# Reading a minibinder's interface with DNA-deoxyinosine glycosylase

The surface this minibinder covers on DNA-deoxyinosine glycosylase from Bacteroidales is built mostly of loops, with a few charged residues contributed by helices. Every structure and binding outcome here is computed, not measured.

Target sequence: MASVHKQSFPPIEDGHLEILILGSLPGDESIRRGQYYAHPRNRFWPLMAKLLGKPLPDDYAERTEMLLSAHIGLWDVAHSAIRKGSADIQICDEEPNDIRSLIERNPRLHTIAFNGKKAEAMFRKHFPEILAIRCLLMPSTSPANAGKTLDLLVKDWNRIFSL

Starting binder, 79 residues: MPARFSEEEARVLAREIMEFLPPEVAETVRREGSPRDQLFEALRMLPEDIVYEIYEALERGLSFEEFLRVMRRILERLR

In silico complex, binder last:
């Protein structure tokens, strides 16, 4: 089986973040479109709209502006990774994004929310010294997390706003 | 608030999905502690398009038995 190389893309940030949401790696549709959580069935964007009390924008630029207006940024922990085998199951040799530099560029950043356990595990592996920022593990918005309805996700994810 | 699947339902679904995974991958799924965690991990190992098709079927409000049959049909495309 041939190895597959996956790469993430630039963060959504503007120097004024208060909350950073980190995934592990982008999905296939996200990579194809160059857009975070681009699959139409991914619950991420409906979740964000509901958390912020706003109607869900159809346009991606409006979606990113909705987040930035609330001082919420997006990135993934892995810059690149290699999938070995026939399924997308073993991500290895990941190279992390420069999250330390992102934190430095955003001096008001006080909370990192991990979208799923894999993002948290990768972050702890590559940035064990980053201890001063509140880190929250959030249930994955992926449809693979089939046991969580949107309403259940909203209840858990509201914690990103509580200090 | 109750989970969408009972422990037994999650166990059945996870087992079905693992039949379509390479043996070494299925083994990592089995290391998860609960049936619900195993179901999530098993689904995570599938191609993205397959996962979304399964999720769409789940959102149709089928009985568990009907959903299981639909999910099996979708998974057969991995063979």
């Amino acid at each position: 089986m041939a190895s597959v190389h996956k790469q993430s893309f630039p963060p959504i940030e503007d120097g004024h973040l208060e909350i950073l949401i980190l995934g592990s790696l982008p999905g296939d549709e996200s990579i194809r479109r160059g857009q975070y959580y681009a699959h139409p069935r991914n619950r991420f964007w409906p979740l964000m709209a509901k958390l912020l009390g706003k109607p869900l924008p159809d346009d991606y630029a409006e979606r990113t502006e909705m987040l930035l207006s609330a001082h919420i940024g997006l990135w993934d922990v892995a810059h690149s990774a290699i999938r070995k085998g026939s399924a997308d199951i073993q991500i290895c040799d990941e190279e992390p994004n420069d999250i330390r530099s992102l934190i430095e560029r955003n001096p008001r950043l006080h909370t990192i929310a991990f979208n799923g356990k894999k993002a948290e595990a990768m972050f702890r592996k590559h940035f064990p010294e980053i201890l001063a920022i509140r880190c929250l593990l959030m249930p994955s918005t992926s449809p693979a997390n089939a046991g969580k309805t949107l309403d259940l996700l909203v209840k858990d994810w509201n914690r990103i706003f509580s200090l | 608030m109750p989970a969408r699947f009972s422990e037994e339902e999650a166990r059945v679904l996870a087992r079905e999905i693992m039949e379509f995974l390479p043996p070494e991958v299925a083994e990592t799924v089995r290391r998860e502690g609960s049936p619900r965690d195993q179901l999530f991990e098993a689904l995570r190992m599938l191609p993205e398009d397959i996962v979304y098709e399964i999720y769409e079927a789940l959102e149709r409000g089928l009985s568990f038995e009907e959903f299981l049959r639909v999910m099996r049909r979708i998974l057969e495309r991995l063979r």

At the start, binder F40, L43, V51 and Y55, on helices 3 and 4, rest against the target loop around P143 and A144, while binder Y52 and E56 meet target R41. Each mutant is made from the incumbent, the best design so far, and compared with it. Edits always name binder residues.

## R44E

Does R44E improve or worsen predicted binding? It worsens it. Binder R44, on helix 3, sits near the like charge of target K118, so reversing it looks attractive. Yet the mutant cannot be placed reliably on the target, and the contacts do not explain the loss.

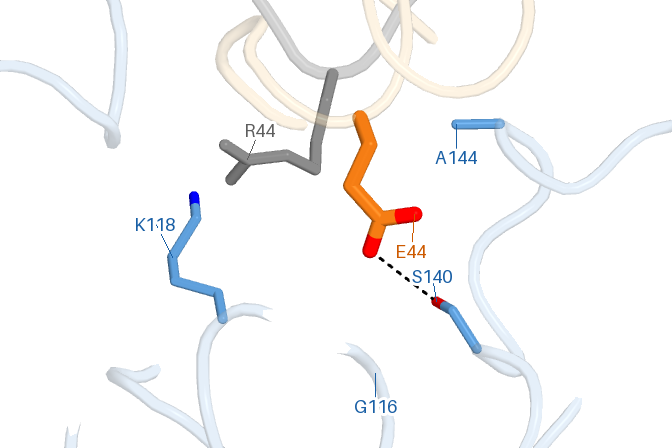
R44E beside target K118, S140 and A144, with the old side chain gray, the new one orange and target residues blue. Throughout, dashed lines are the polar contacts of just the one model drawn; the text goes by what most predictions agree on, which may be fewer bonds.

## R4S

How does predicted affinity change with R4S? It falls. Although near the positive target R43, binder loop residue R4 hydrogen-bonds to the backbone of target A146 and lies against G147. Serine is probably too short to do the same, though the mutant's placement is uncertain.

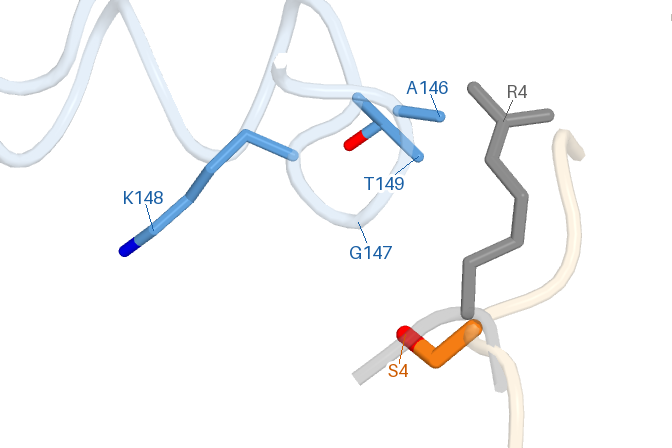
R4S, laid onto the earlier design's pose, with target A146, G147, K148 and T149.

## D37L

Is the binder improved by D37L? It appears not; predicted binding worsens. Binder D37, on helix 3, only grazes target K117, and the mutant has no dependable pose. Leucine may forfeit a loose attraction to that lysine.

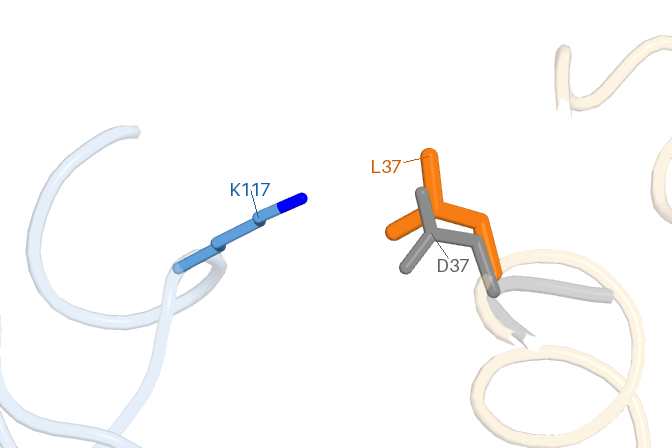
D37L, overlaid on the earlier design's pose, with target K117.

## F40E

Does F40E represent an improvement in predicted binding? Yes, a large one, and this mutant becomes the incumbent. On helix 3, binder F40 touches target S140, A144 and N145; glutamate keeps A144 and N145.

Elsewhere, binder E32 and D37 gain salt bridges to target K117 and binder F5 reaches target G147, while binder E48 leaves target G27. A flexible, polar side chain may suit this partly polar patch better than a ring, letting the binder settle more favorably.

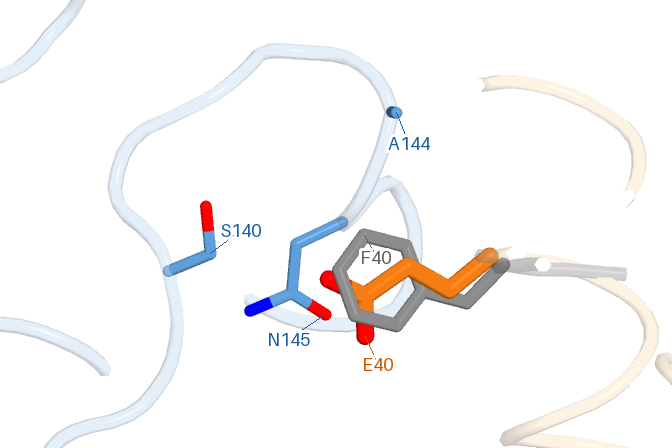
F40E with target S140, A144 and N145.

## R44E on the F40E background

With E40 in place, does R44E help or hurt modelled binding? It hurts badly. Binder R44 is still near target K118, and again the mutant finds no convincing pose. One possibility is that another acid beside binder E40 and E41 concentrates too much negative charge.

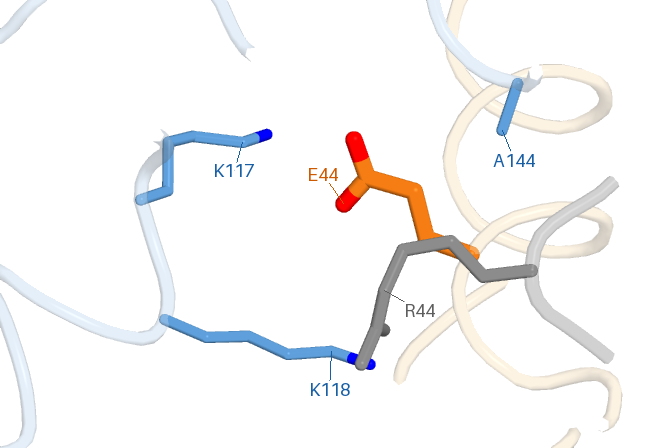
R44E with target K117, K118 and A144.

## R44S/V51L

What happens to predicted affinity with R44S/V51L? It rises, and both edits join the incumbent. Serine at binder position 44 removes the positive charge near target K118 and just brushes A144. On helix 4, binder L51 covers target P143 and A144, as valine does. Less repulsion, fuller nonpolar packing or both could be responsible, since neither edit is tested alone.

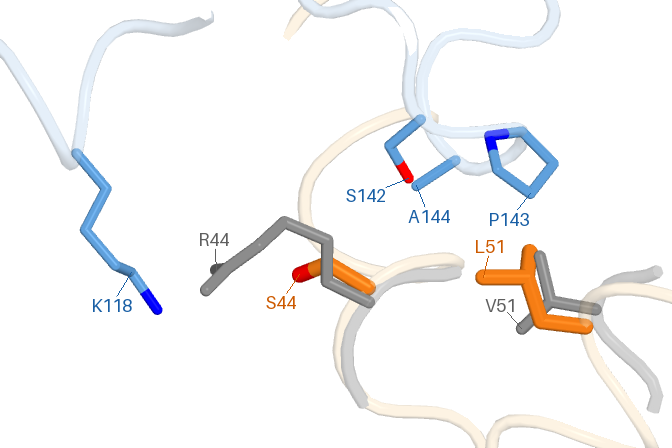
R44S/V51L with target K118, S142, P143 and A144.

## L51K

Is the binder any better with L51K? Apparently not; predicted binding is far worse, with no trustworthy pose. Binder L51 lies on the nonpolar side chains of target P143 and A144, where lysine would probably bury a charge without a partner.

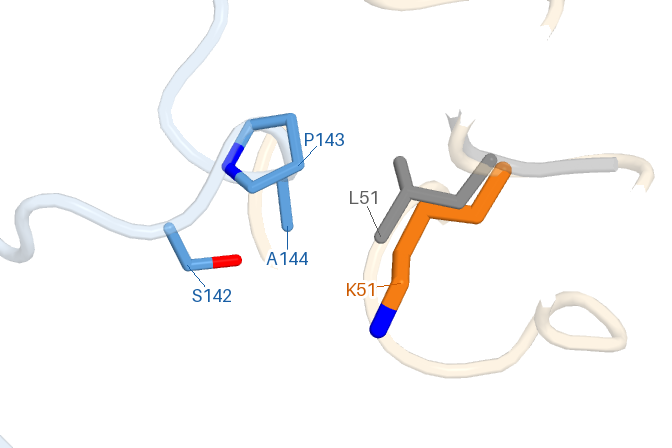
L51K, superimposed on the earlier design's pose, with target S142, P143 and A144.

## Y52H

Is Y52H a step forward in predicted binding? No, a large regression. Binder Y52, on helix 4, nestles among target H39, R41, N42 and P143 and hydrogen-bonds to N42. The mutant's position is unresolved, but the shorter histidine likely cannot span this site.

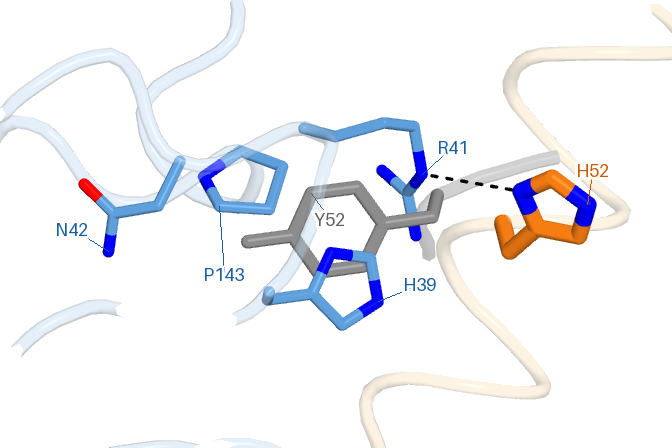
Y52H with target H39, R41, N42 and P143.

## E48L/L58K

Can you tell whether E48L/L58K strengthens or weakens predicted binding? It weakens it greatly, leaving no reliable pose. Both positions are on helix 4. Binder E48 hydrogen-bonds to the backbone of target D28 and E29 despite D28's like charge, and binder L58 rests on target A146. A leucine side chain cannot make those bonds, and lysine brings charge to a nonpolar contact, so either edit could be at fault.

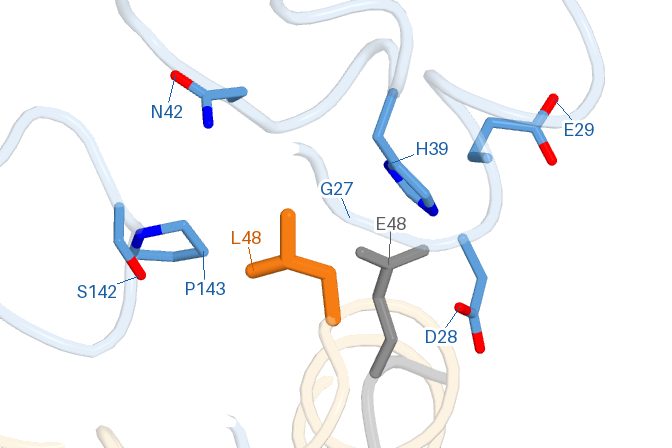
E48L with target residues including G27, D28 and E29.

## A3R/Y52E

Where does predicted affinity go with A3R/Y52E? It falls steeply. Binder loop residue A3 only skims target G147 and L152, whereas binder Y52 has its extensive site around target N42. Losing the ring is the likelier cause, but with paired edits and an uncertain pose, the arginine may share the blame.

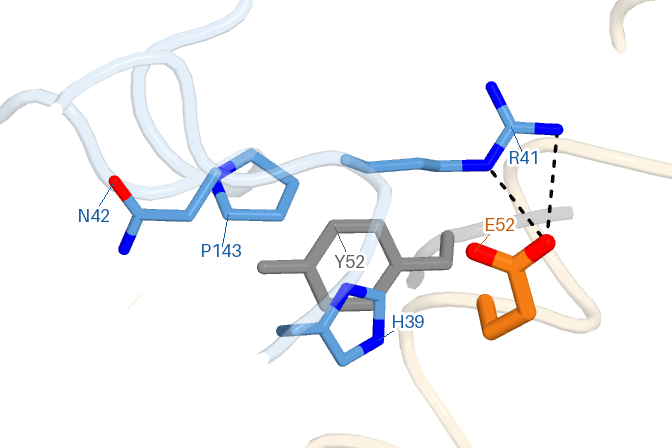
Y52E with target H39, R41, N42 and P143.

## A3E

Is the binder improved by A3E? It appears so; predicted binding is better, and the edit is carried forward. Where alanine hardly meets the target, binder E3 lies against target K148 and forms a salt bridge, which plausibly explains the gain. Binder M1 also replaces P2 against target L152.

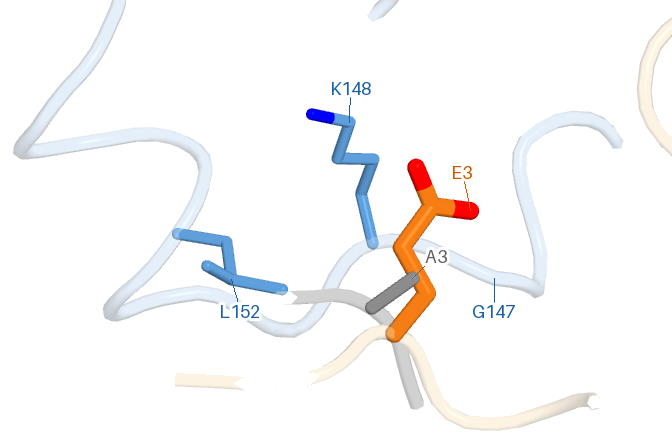
A3E with target G147, K148 and L152.

## L51A

Does L51A represent an advance in modelled binding? No, a severe setback, and the binder's placement becomes doubtful. Trimming binder L51 to a methyl group probably leaves a gap over target P143 and A144.

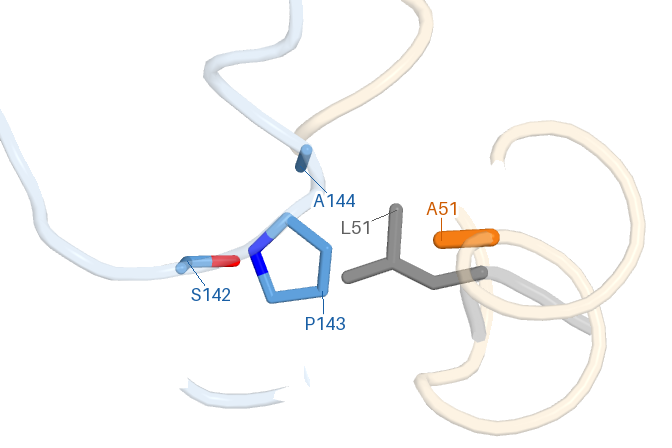
L51A with target S142, P143 and A144.

## L51W

Does L51W improve or worsen expected binding? It worsens it sharply, and no clear pose emerges. Tryptophan is presumably too bulky for the space binder L51 fills against target P143 and A144. Taken together, the variants here point to a medium-sized nonpolar side chain.

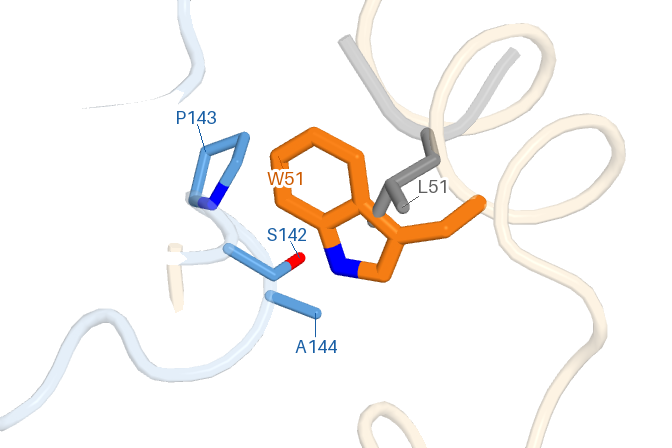
L51W with target S142, P143 and A144.

## E56D

How does predicted affinity respond to E56D? It holds about steady, so the incumbent keeps E56. On helix 4, the shorter acid preserves both the packing and the salt bridge with target R41. Binder Y52 loses its contact and hydrogen bond with target N42, suggesting that this bond is not the tyrosine's main contribution.

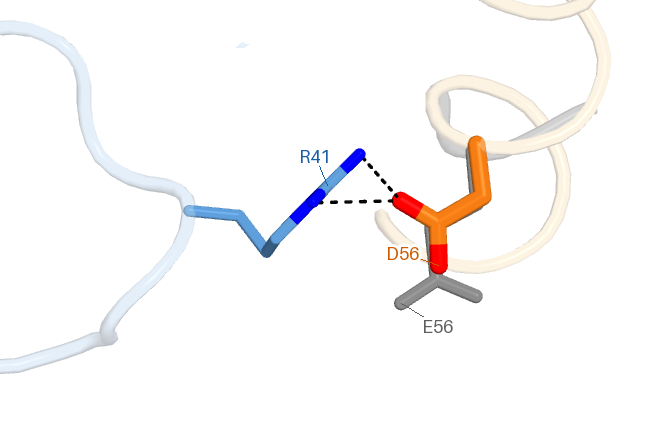
E56D with target R41.

## E40Y/P47R

Does the binder benefit from E40Y/P47R? It seems not; predicted binding is much worse. Binder Y40 keeps target A144 and N145 and adds packing and a hydrogen bond to S140. Binder loop position 47 trades a glancing contact with target D88 for one with S86.

These contacts do not account for the drop. Restoring a ring at position 40 may undo the benefit of F40E, or losing proline may loosen the turn into helix 4.

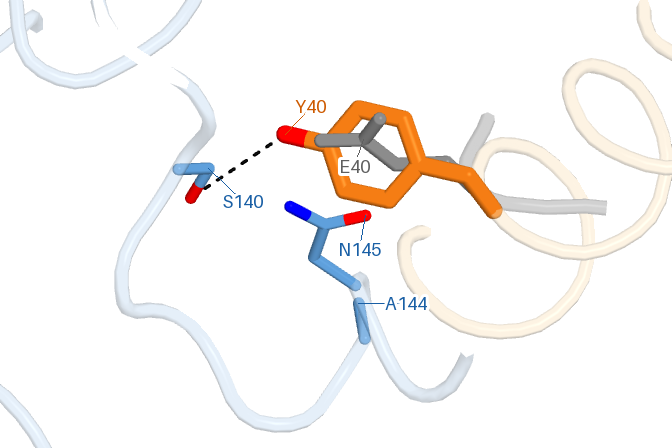
E40Y with target S140, A144 and N145.

## P47H/E56Q

Is P47H/E56Q an improvement in computed binding? No, a major regression, without a credible pose. Binder P47 scarcely reaches target D88, while binder E56 forms a salt bridge with target R41 that neutral glutamine cannot make. The lost charge, the lost rigidity of proline or both may matter.

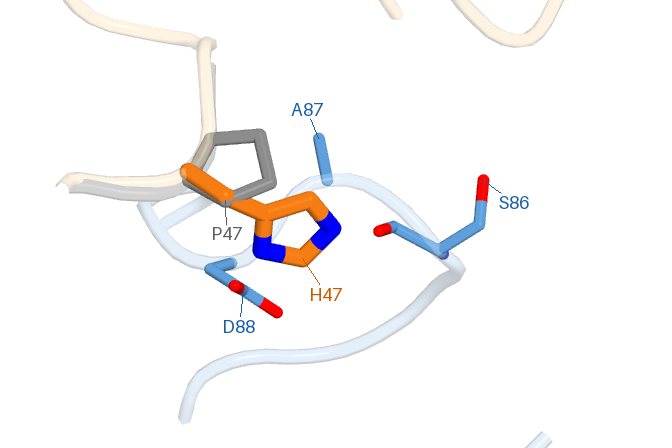
P47H, laid onto the earlier design's pose, with target S86, A87 and D88.

## The final design: A3E/F40E/R44S/V51L

The best design overall carries A3E/F40E/R44S/V51L. It is predicted to bind far better than the start, and its interface is modelled with confidence.

Final sequence: MPERFSEEEARVLAREIMEFLPPEVAETVRREGSPRDQLEEALSMLPEDILYEIYEALERGLSFEEFLRVMRRILERLR

In this model, target K118 takes a hydrogen bond from binder S44 and a salt bridge from binder E41. Binder Y55 hydrogen-bonds to target R43, and binder V25 and M45 rest on target A87.

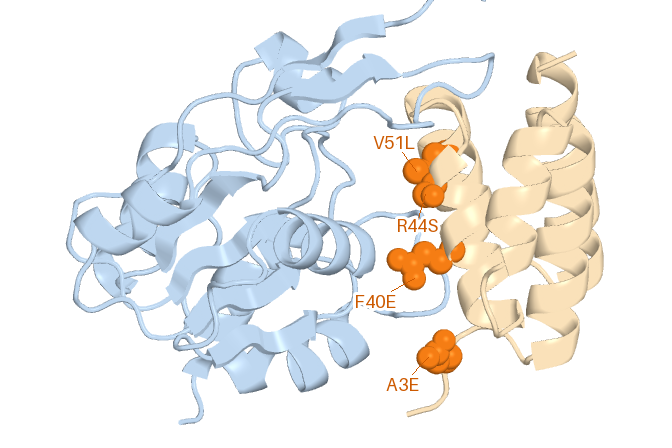
The whole final complex, with the target pale blue, the binder pale orange and side chains that differ from the start as orange spheres.

## What this target wants from a binder

The predictions favor an interface centered on target P143 and A144, with a medium-sized nonpolar residue such as leucine at binder position 51 and tyrosine at 52. Around that center, they favor glutamate at binder position 40, glutamate at 3 for target K148, and either acid at 56 for target R41. They support keeping binder R4 against the target backbone and binder D37 near target K117. Binder S44, P47, E48 and L58 also belong to the favored design, though the evidence for each comes from paired edits.

The predictions disfavor a charged, tiny or bulky side chain at binder position 51, histidine and probably glutamate at 52, and phenylalanine and perhaps other rings at 40. They also disfavor glutamate at 44, even with a target lysine close by.